Target, 50S ribosomal protein L7ae from the Patescibacteria group: MGGAKSKMASIYETIEKARKSGKIEKGINEVTKAIERGTAKLVVYAKDTSPPEIIQHIPILCKEKKIQCEEADSKEKLGIAAGIKVPCSSIVVIEVGEAKISETKKTE

Starting nanobody, numbered sequentially along the chain: EVQLVESGGGLVQPGGSLRLSCAASGSISGIILQAWYRQAPGKGRELVAGIDGLGGTLYADSVKGRFTISRDNAKNTLYLQMNSLRPEDTAVYYCAFLQFGRRTLREKGYWGQGTLVTVSS

Modelled complex:
């Protein structure tokens, strides 16, 4: 039978699944600490962070530590996925739960 | 509250060296990254080098092997040693200290006024 066509889960859906079934941390400070400690499984940062300079170390650190790092297009959507009522510039997945991080696509 | 003042910029020939200094006043408690950024004409600010909360250093690929970041805690001063300078390193260089509240998700950065580095043949 023909193969199932599946869309890769959006970054935001992946974060929400990890929040509900695994463990995440929120904010640039907690994300930076998780990268340094080696507990990060997936890092996401919002490209519309203002000022944008404050998130630039995130992808550099992730590349150095060989941590999967994805860019999201909206800090407001990232906040919603993280389960908070404010915009969120970065989140980190500590425990994936039911999320599938190896197939996550960047979303706008 | 932190105030940052950069110095050490100037005109230098390609292959030359400069050392930038960033004098900090005020408490640096809670700072997670002390860094140098640069901004070339018509471009956004980009991270050049940083020292993270565990003392590890990081560098943009474009400057690895040529630039060295360091900190003198007794003088509360951040340095950037720039060697083997190239014309594409021409920019205003800014010192920045990043701090975020433990119980909030507000992002906050303290910035200096900048110091101009011109690399010209």
């Amino acid at each position: 039978m023909g193969g199932a066509k599946s869309k890769m889960a959006s970054i935001y859906e992946t974060i929400e699944k990890a929040r509900k079934s695994g463990k995440i941390e929120k904010g640039i400070n907690e994300v930076t600490k998780a990268i340094e400690r080696g507990t990060a499984k997936l890092v996401v940062y919002a490209k519309d962070t203002s000022p944008p300079e404050i998130i630039q170390h995130i992808p550099i650190l992730c590349k150095e530590k060989k941590i999967q790092c994805e860019e999201a297009d909206s800090k407001e959507k990232l906040g919603i996925a993280a389960g908070i009522k404010v915009p969120c510039s970065s989140i980190v997945v500590i425990e994936v739960g039911e999320a599938k991080i190896s197939e996550t696509k960047k979303t706008e | 509250e932190v105030q940052l003042v950069e110095s050490g910029g100037g005109l230098v020939q390609p292959g030359g060296s400069l050392r930038l200094s960033c004098a900090a006043s005020g408490s640096i408690s809670g700072i997670i990254l002390q860094a140098w950024y640069r901004q070339a004409p018509g471009k956004g600010r980009e991270l050049v080098a940083g020292i993270d909360g565990l003392g590890g250093t990081l560098y943009a690929d474009s400057v690895k092997g040529r630039f060295t970041i360091s900190r003198d805690n007794a003088k509360n001063t951040l340095y950037l040693q720039m060697n083997s300078l190239r014309p594409e390193d021409t920019a205003v260089y800014y010192c920045a200290f990043l701090q975020f509240g433990r119980r909030t998700l507000r992002e906050k950065g303290y910035w200096g006024q900048g110091t101009l580095v011109t690399v010209s043949s």

All structures and mutational effects described here are computed, not measured.

## Trial 1

The binder changes L to I at position 33 (CDR1), which contacts target H57, and L to F at position 58 (CDR2), which contacts target I60 and L61. When these mutations enter the starting design, predicted binding improves, and the variant becomes the current lead. I33 keeps its contact, while F58 and the binder's F100 both gain target H57. The larger ring may cover this partly hydrophobic helix face better, though neither mutation is tested alone.

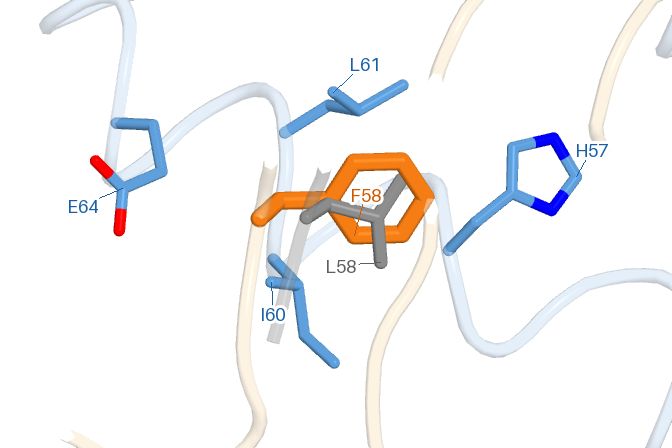
L to F at position 58 beside target H57, I60, L61 and E64, with the old side chain gray, the new orange and target residues blue. These views use one predicted model apiece and draw its polar contacts as dashes; the text follows the consensus of the predictions, so the two can differ.

## Trial 2

The mutations are I to R at position 33, which touches target H57, and D to K at position 52 (CDR2), which lies against the like-charged target E36. The pair is predicted to reduce affinity sharply. No reliable complex emerges. Although K52 could complement E36, long, charged side chains may be hard to accommodate here.

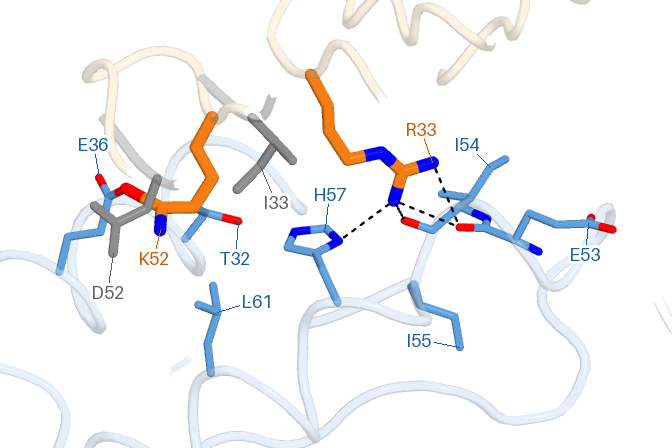
I to R at position 33 and D to K at position 52 near target E36, H57 and L61.

## Trial 3

CDR2 changes G to A at position 53, L to Y at position 54 and F to I at position 58. G53 hydrogen-bonds through its backbone to target E36, L54 touches E36, and F58 covers target H57, I60 and L61. The predicted result is a much worse binder. Its placement is uncertain; losing either glycine's flexibility or the ring at 58 could contribute.

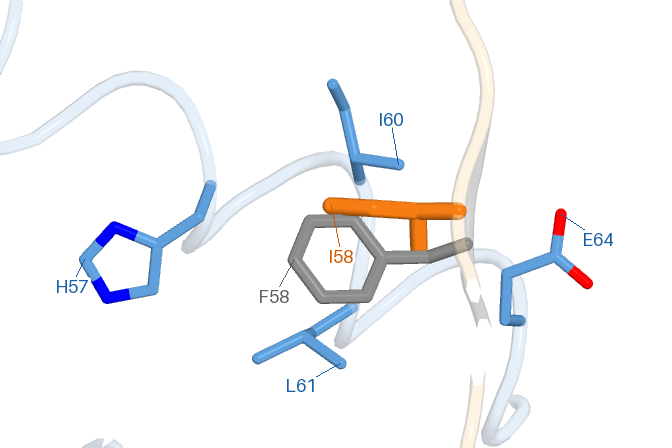
F to I at position 58 beside target H57, I60, L61 and E64.

## Trial 4

The mutations are I to Q at position 32 (CDR1), which contacts target N29 and T32, and F to Y at position 100 (CDR3), which contacts target I28, N29, I54 and H57. With both, the binder is expected to rank alongside the current lead, which stays. Q32 hydrogen-bonds to N29. Y100 preserves the ring's contacts and hydrogen-bonds to the target I54 backbone. The new bonds may only repay the cost of shielding polar groups from water.

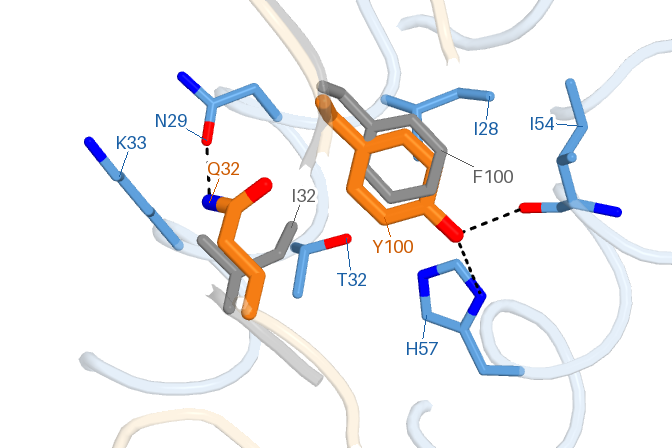
F to Y at position 100 and I to Q at position 32 near target I28, N29, T32, I54 and H57.

## Trial 5

The binder changes Y to D at position 59 (CDR2), which grazes target I60, and F to D at position 100, which rests against target I28, N29, I54 and H57. When these enter the current lead, predicted binding weakens greatly. No dependable pose is found, plausibly because a carboxylate suits the target's isoleucines poorly.

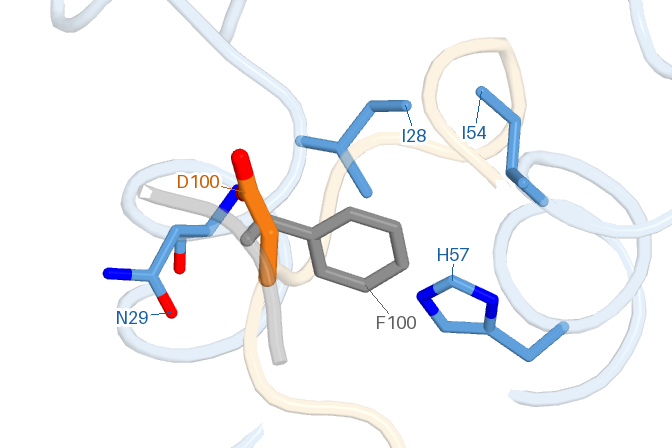
F to D at position 100, overlaid on the earlier pose, near target I28, N29, I54 and H57.

## Trial 6

The mutations are F to Y at position 58, over target H57, I60 and L61, and F to L at position 100, beside target I28 and I54. They are computed to be strongly affinity-reducing. The complex cannot be placed confidently, suggesting that an added hydroxyl at 58, a lost ring at 100, or both disturb the fit.

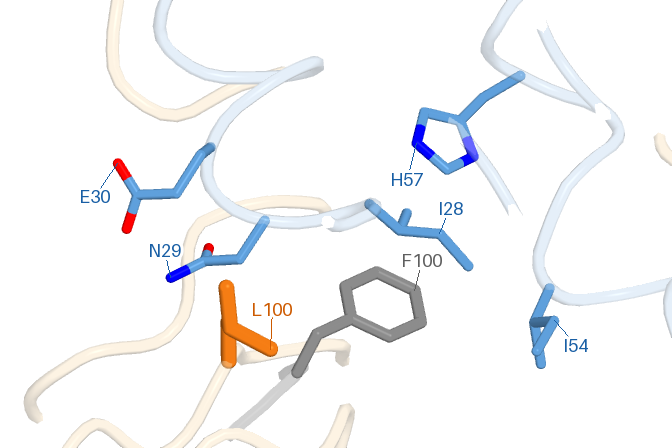
F to L at position 100, overlaid on the earlier pose, near target I28, N29, I54 and H57.

## Trial 7

The binder changes F to L at position 58, F to S at position 100 and E to W at position 107 (CDR3). The old rings flank target H57, and E107 touches target I54. This is probably a far worse binder by prediction, with no settled pose. Since the starting design accommodates L58, the small S100 or bulky W107 is more suspect.

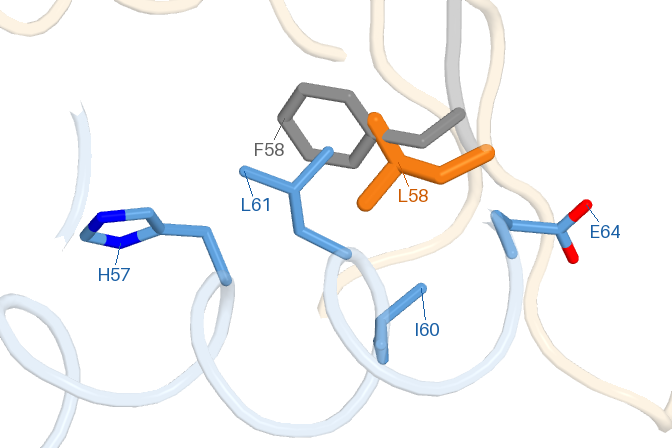
F to L at position 58 beside target H57, I60, L61 and E64.

## Trial 8

The mutations are G to N at position 53, whose backbone bonds to target E36, with F to R at position 58 and F to H at position 100, both touching target H57. The variant is predicted to rank far below the current lead. Its binding mode is unresolved; polar replacements may serve the nearby hydrophobic target residues poorly.

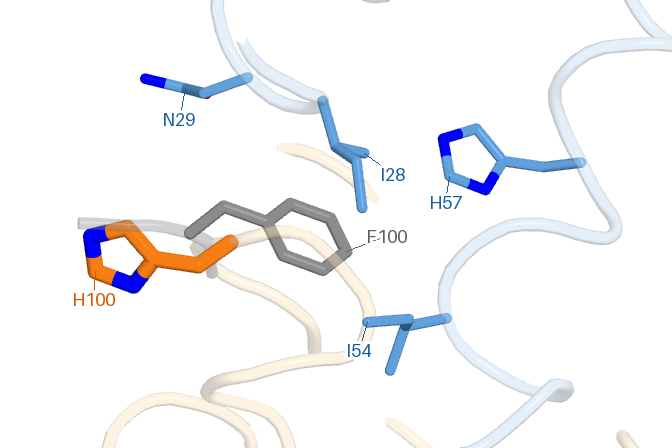
F to H at position 100, overlaid on the earlier pose, near target I28, N29, I54 and H57.

## Trial 9

The binder changes G to S at position 53 and L to M at position 54, both contacting target E36, and F to I at position 100, which spans target I28, N29, I54 and H57. On their introduction, modelled binding weakens greatly. S53 adds a hydrogen bond to E36 and M54 retains contact, but I100 loses target I54 and H57. The lost coverage may outweigh the bond.

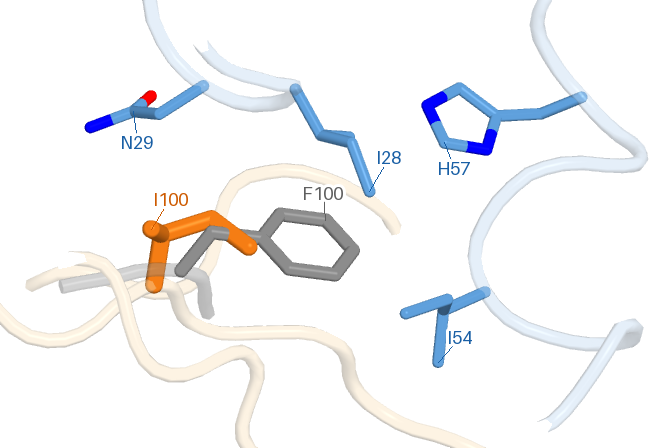
F to I at position 100 near target I28, N29, I54 and H57.

## Trial 10

The mutations are L to I at position 54, against target E36, and F to I at position 58, against target H57, I60 and L61. The pair is predicted to be strongly affinity-reducing. No credible pose results. Both sites remain hydrophobic, so shape may matter: isoleucine branches near the backbone and has less reach than phenylalanine.

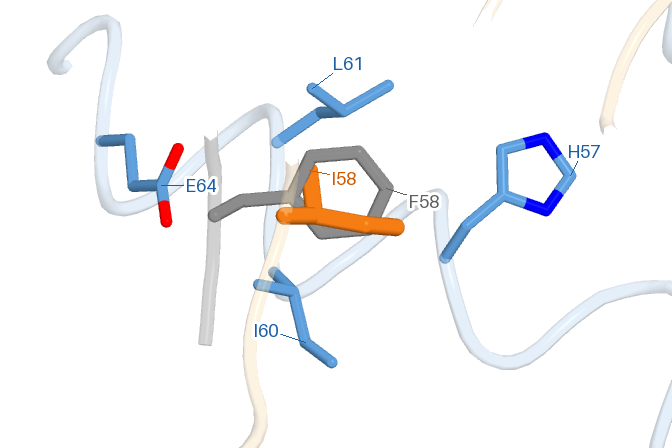
F to I at position 58 beside target H57, I60, L61 and E64.

## Trial 11

The binder changes D to Y at position 52, beside target E36, and F to N at position 100, which reaches target I28, N29, I54 and H57. The prediction is a worse binder. Y52 contacts target T32, E36 and L61. N100 hydrogen-bonds to I28 and N29 but loses target I54 and H57, while binder F58 loses target I60. The broader contact at 52 may partly offset these losses.

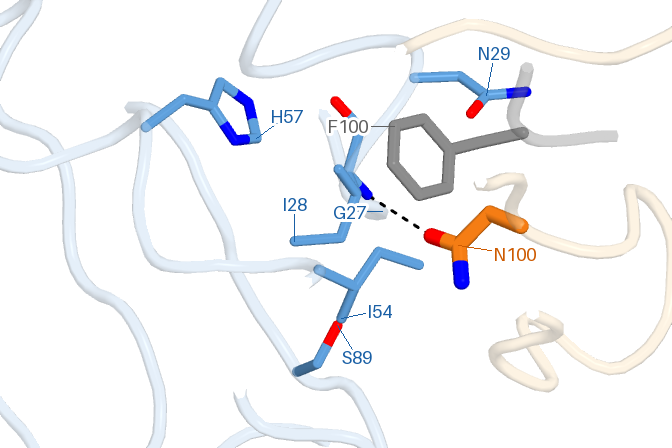
F to N at position 100 near target I28, N29, I54, H57 and S89.

## Trial 12

The mutations are I to N at position 32, which touches target N29 and T32, and E to P at position 107, which touches target I54. With these, the binder is predicted to rank above the current lead and replaces it. N32 only brushes target N29 and E36, and P107 keeps I54. Binder F100 gains target T32, and the binder's G101 backbone bonds to N29. Proline may stiffen CDR3 and remove charge from a hydrophobic contact, but its contribution is not isolated.

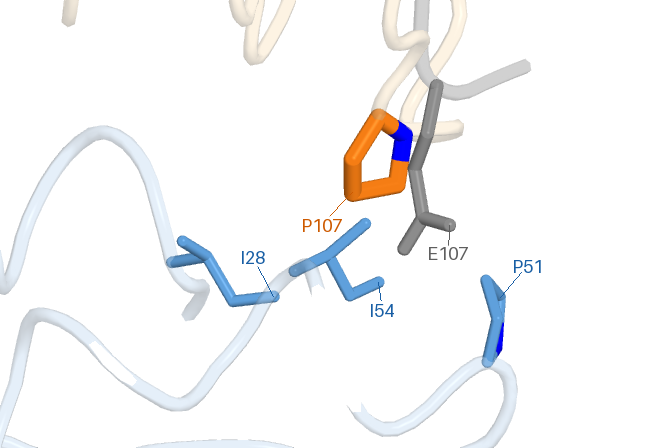
E to P at position 107 near target I28, P51 and I54.

## Trial 13

The binder changes L to H at position 54, against target E36, and F to W at position 100, now against target I28, N29, T32 and H57. When both are introduced, predicted binding falls steeply. H54 hydrogen-bonds to E36 and W100 to N29, but W100 loses T32, and binder G53 and G101 lose their backbone bonds. The larger rings may displace the loops.

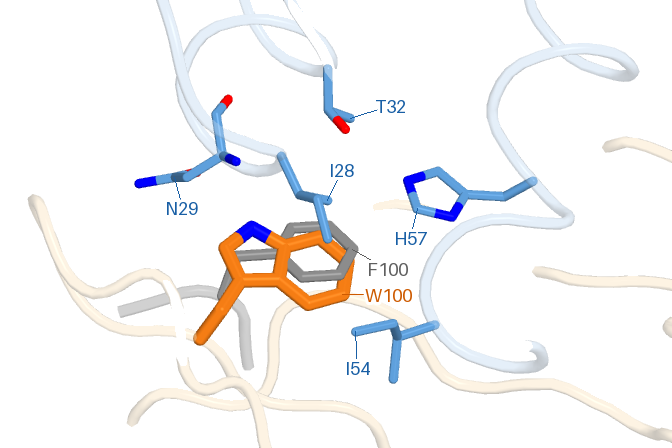
F to W at position 100 near target I28, N29, T32, I54 and H57.

## Trial 14

The mutations are L to F at position 54, F to N at position 58 and R to G at position 102 (CDR3). L54 touches target E36, F58 covers target H57, I60, L61 and E64, and R102 lies near the like-charged target K33. The set is computed to reduce affinity greatly. No trustworthy complex forms; losing the ring at 58 may outweigh any relief of repulsion.

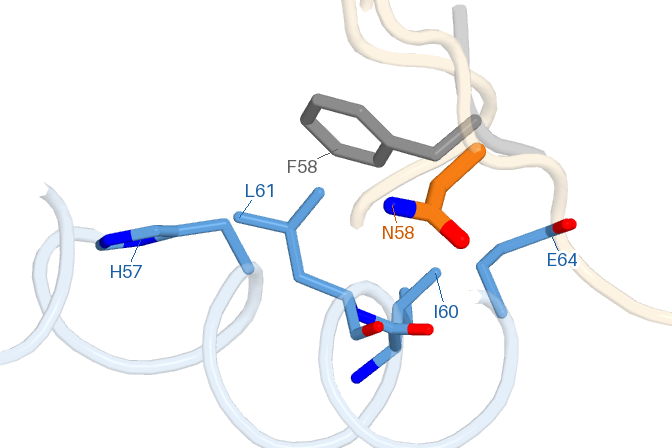
F to N at position 58, overlaid on the earlier pose, near target H57, I60, L61 and E64.

## Trial 15

The binder changes D to S at position 52 and L to K at position 54, both touching target E36, and G to P at position 101 (CDR3), whose backbone bonds to target N29. The variant is predicted to be a worse binder. S52 hydrogen-bonds to E36, but K54 and P101 make no lasting target contact, and binder F100 loses target T32. Proline's lack of an amide hydrogen or its rigidity may explain the missing backbone bond.

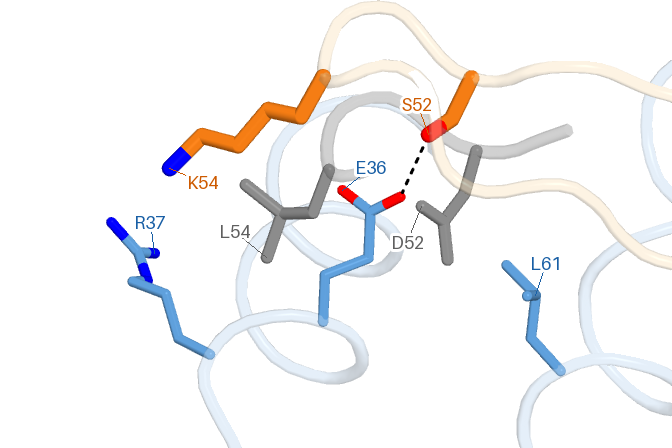
D to S at position 52 and L to K at position 54 near target E36, R37 and L61.

## Trial 16

The mutations are I to A at position 33, F to V at position 58 and R to I at position 102. I33 and F58 share target H57, and R102 sits near target K33. The binder is expected to rank far below the current lead. Its position is poorly defined, perhaps because the smaller side chains leave H57 and its neighbours uncovered.

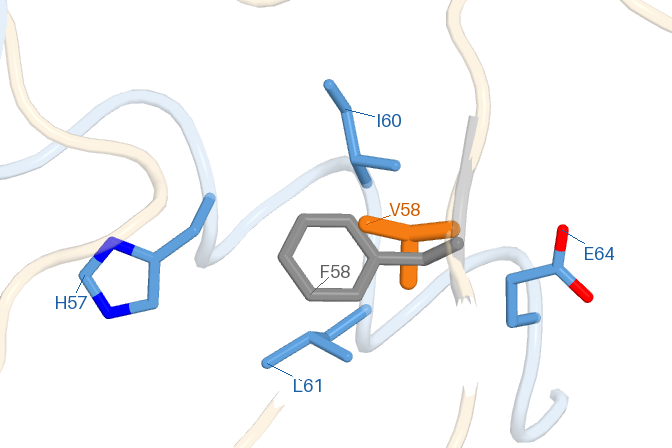
F to V at position 58, overlaid on the earlier pose, near target H57, I60, L61 and E64.

## Trial 17

The binder changes F to V at position 58, over target H57, I60, L61 and E64, and F to Y at position 100, against target I28, N29, T32 and H57. Their introduction greatly weakens predicted binding. V58 loses E64, Y100 trades T32 and H57 for target I54, and binder G53 and L54 release target E36. Because Y100 is tolerated in trial 4, V58 is the likelier cause, although the backgrounds differ.

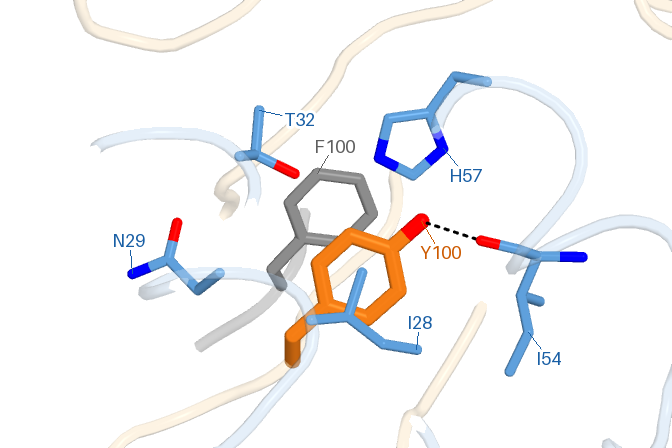
F to Y at position 100 near target I28, N29, T32, I54 and H57.

## Trial 18

The mutations are F to N at position 58 and F to S at position 100, where the old rings lie on either side of target H57. The predicted effect is strongly affinity-reducing. No convincing pose is obtained, consistent with small polar side chains failing to cover the hydrophobic surface.

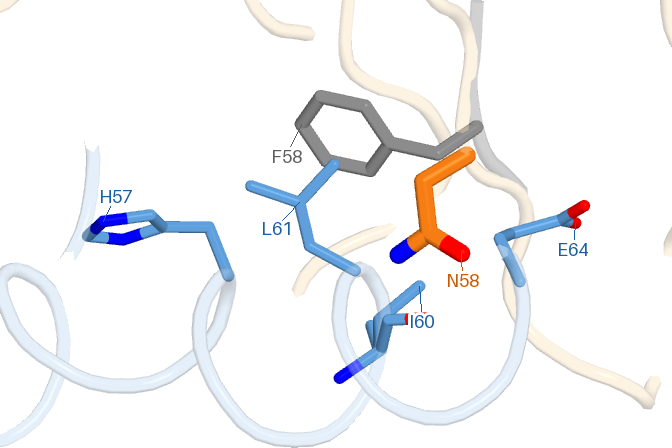
F to N at position 58, overlaid on the earlier pose, near target H57, I60, L61 and E64.

## Trial 19

The binder changes Q to M at position 34 (CDR1), which has no persistent target contact, along with D to H at position 52 and L to F at position 54, both touching target E36. The prediction is a better binder, which becomes the current lead. M34 stays off the interface. H52 hydrogen-bonds to E36 and contacts target T32 and L61, while F54 spreads across target N29, T32, K33 and E36. Binder Y37 gains a hydrogen bond to target Q56 as binder R45 and L47 lose theirs. Removing charge repulsion and widening coverage probably both help, and F54's presence here points to the other mutations in trial 14 as the cause of that loss.

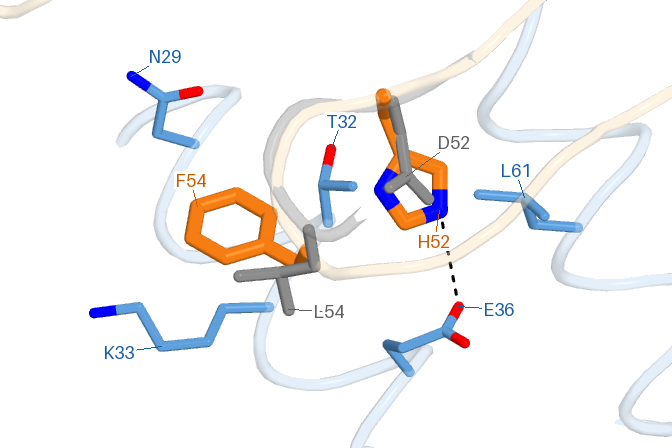
D to H at position 52 and L to F at position 54, with the old binder overlaid on the new pose, near target N29, T32, K33, E36 and L61.

## Final design

The best design combines the mutations of trials 1, 12 and 19. It has a confidently modelled interface and is predicted to bind far better than the start.

Final sequence: EVQLVESGGGLVQPGGSLRLSCAASGSISGINIMAWYRQAPGKGRELVAGIHGFGGTFYADSVKGRFTISRDNAKNTLYLQMNSLRPEDTAVYYCAFLQFGRRTLRPKGYWGQGTLVTVSS

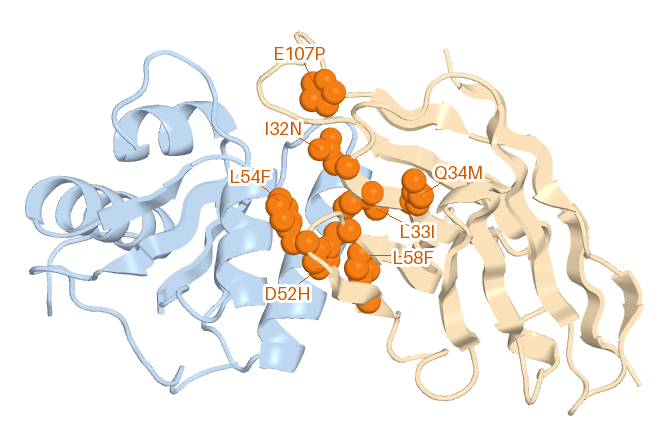
The final complex, with the target pale blue, the binder pale orange and side chains differing from the start as orange spheres.

The predictions favor phenylalanine at binder positions 58 and 100. F58 covers target H57, I60 and L61, while F100 covers target I28, N29, I54 and H57. Near target T32 and E36, they favor a hydrogen-bonding ring at 52 and a hydrophobic ring at 54. Binder N32 bonds to target N29, I33 rests against target H57, and P107 meets target I54. The binder's framework, unchanged throughout, adds contacts from Y37, L47 and W111 around target E53 and Q56, and salt bridges from R45, D61 and K64 to target E53, K63 and E64, respectively.

The predictions disfavor small, aliphatic or charged replacements for F58 and F100, tryptophan at 100, and probably an acid facing target E36. Extra hydrogen bonds do not appear to compensate for lost ring contacts. Because every trial combines mutations, these single-position preferences remain inferences.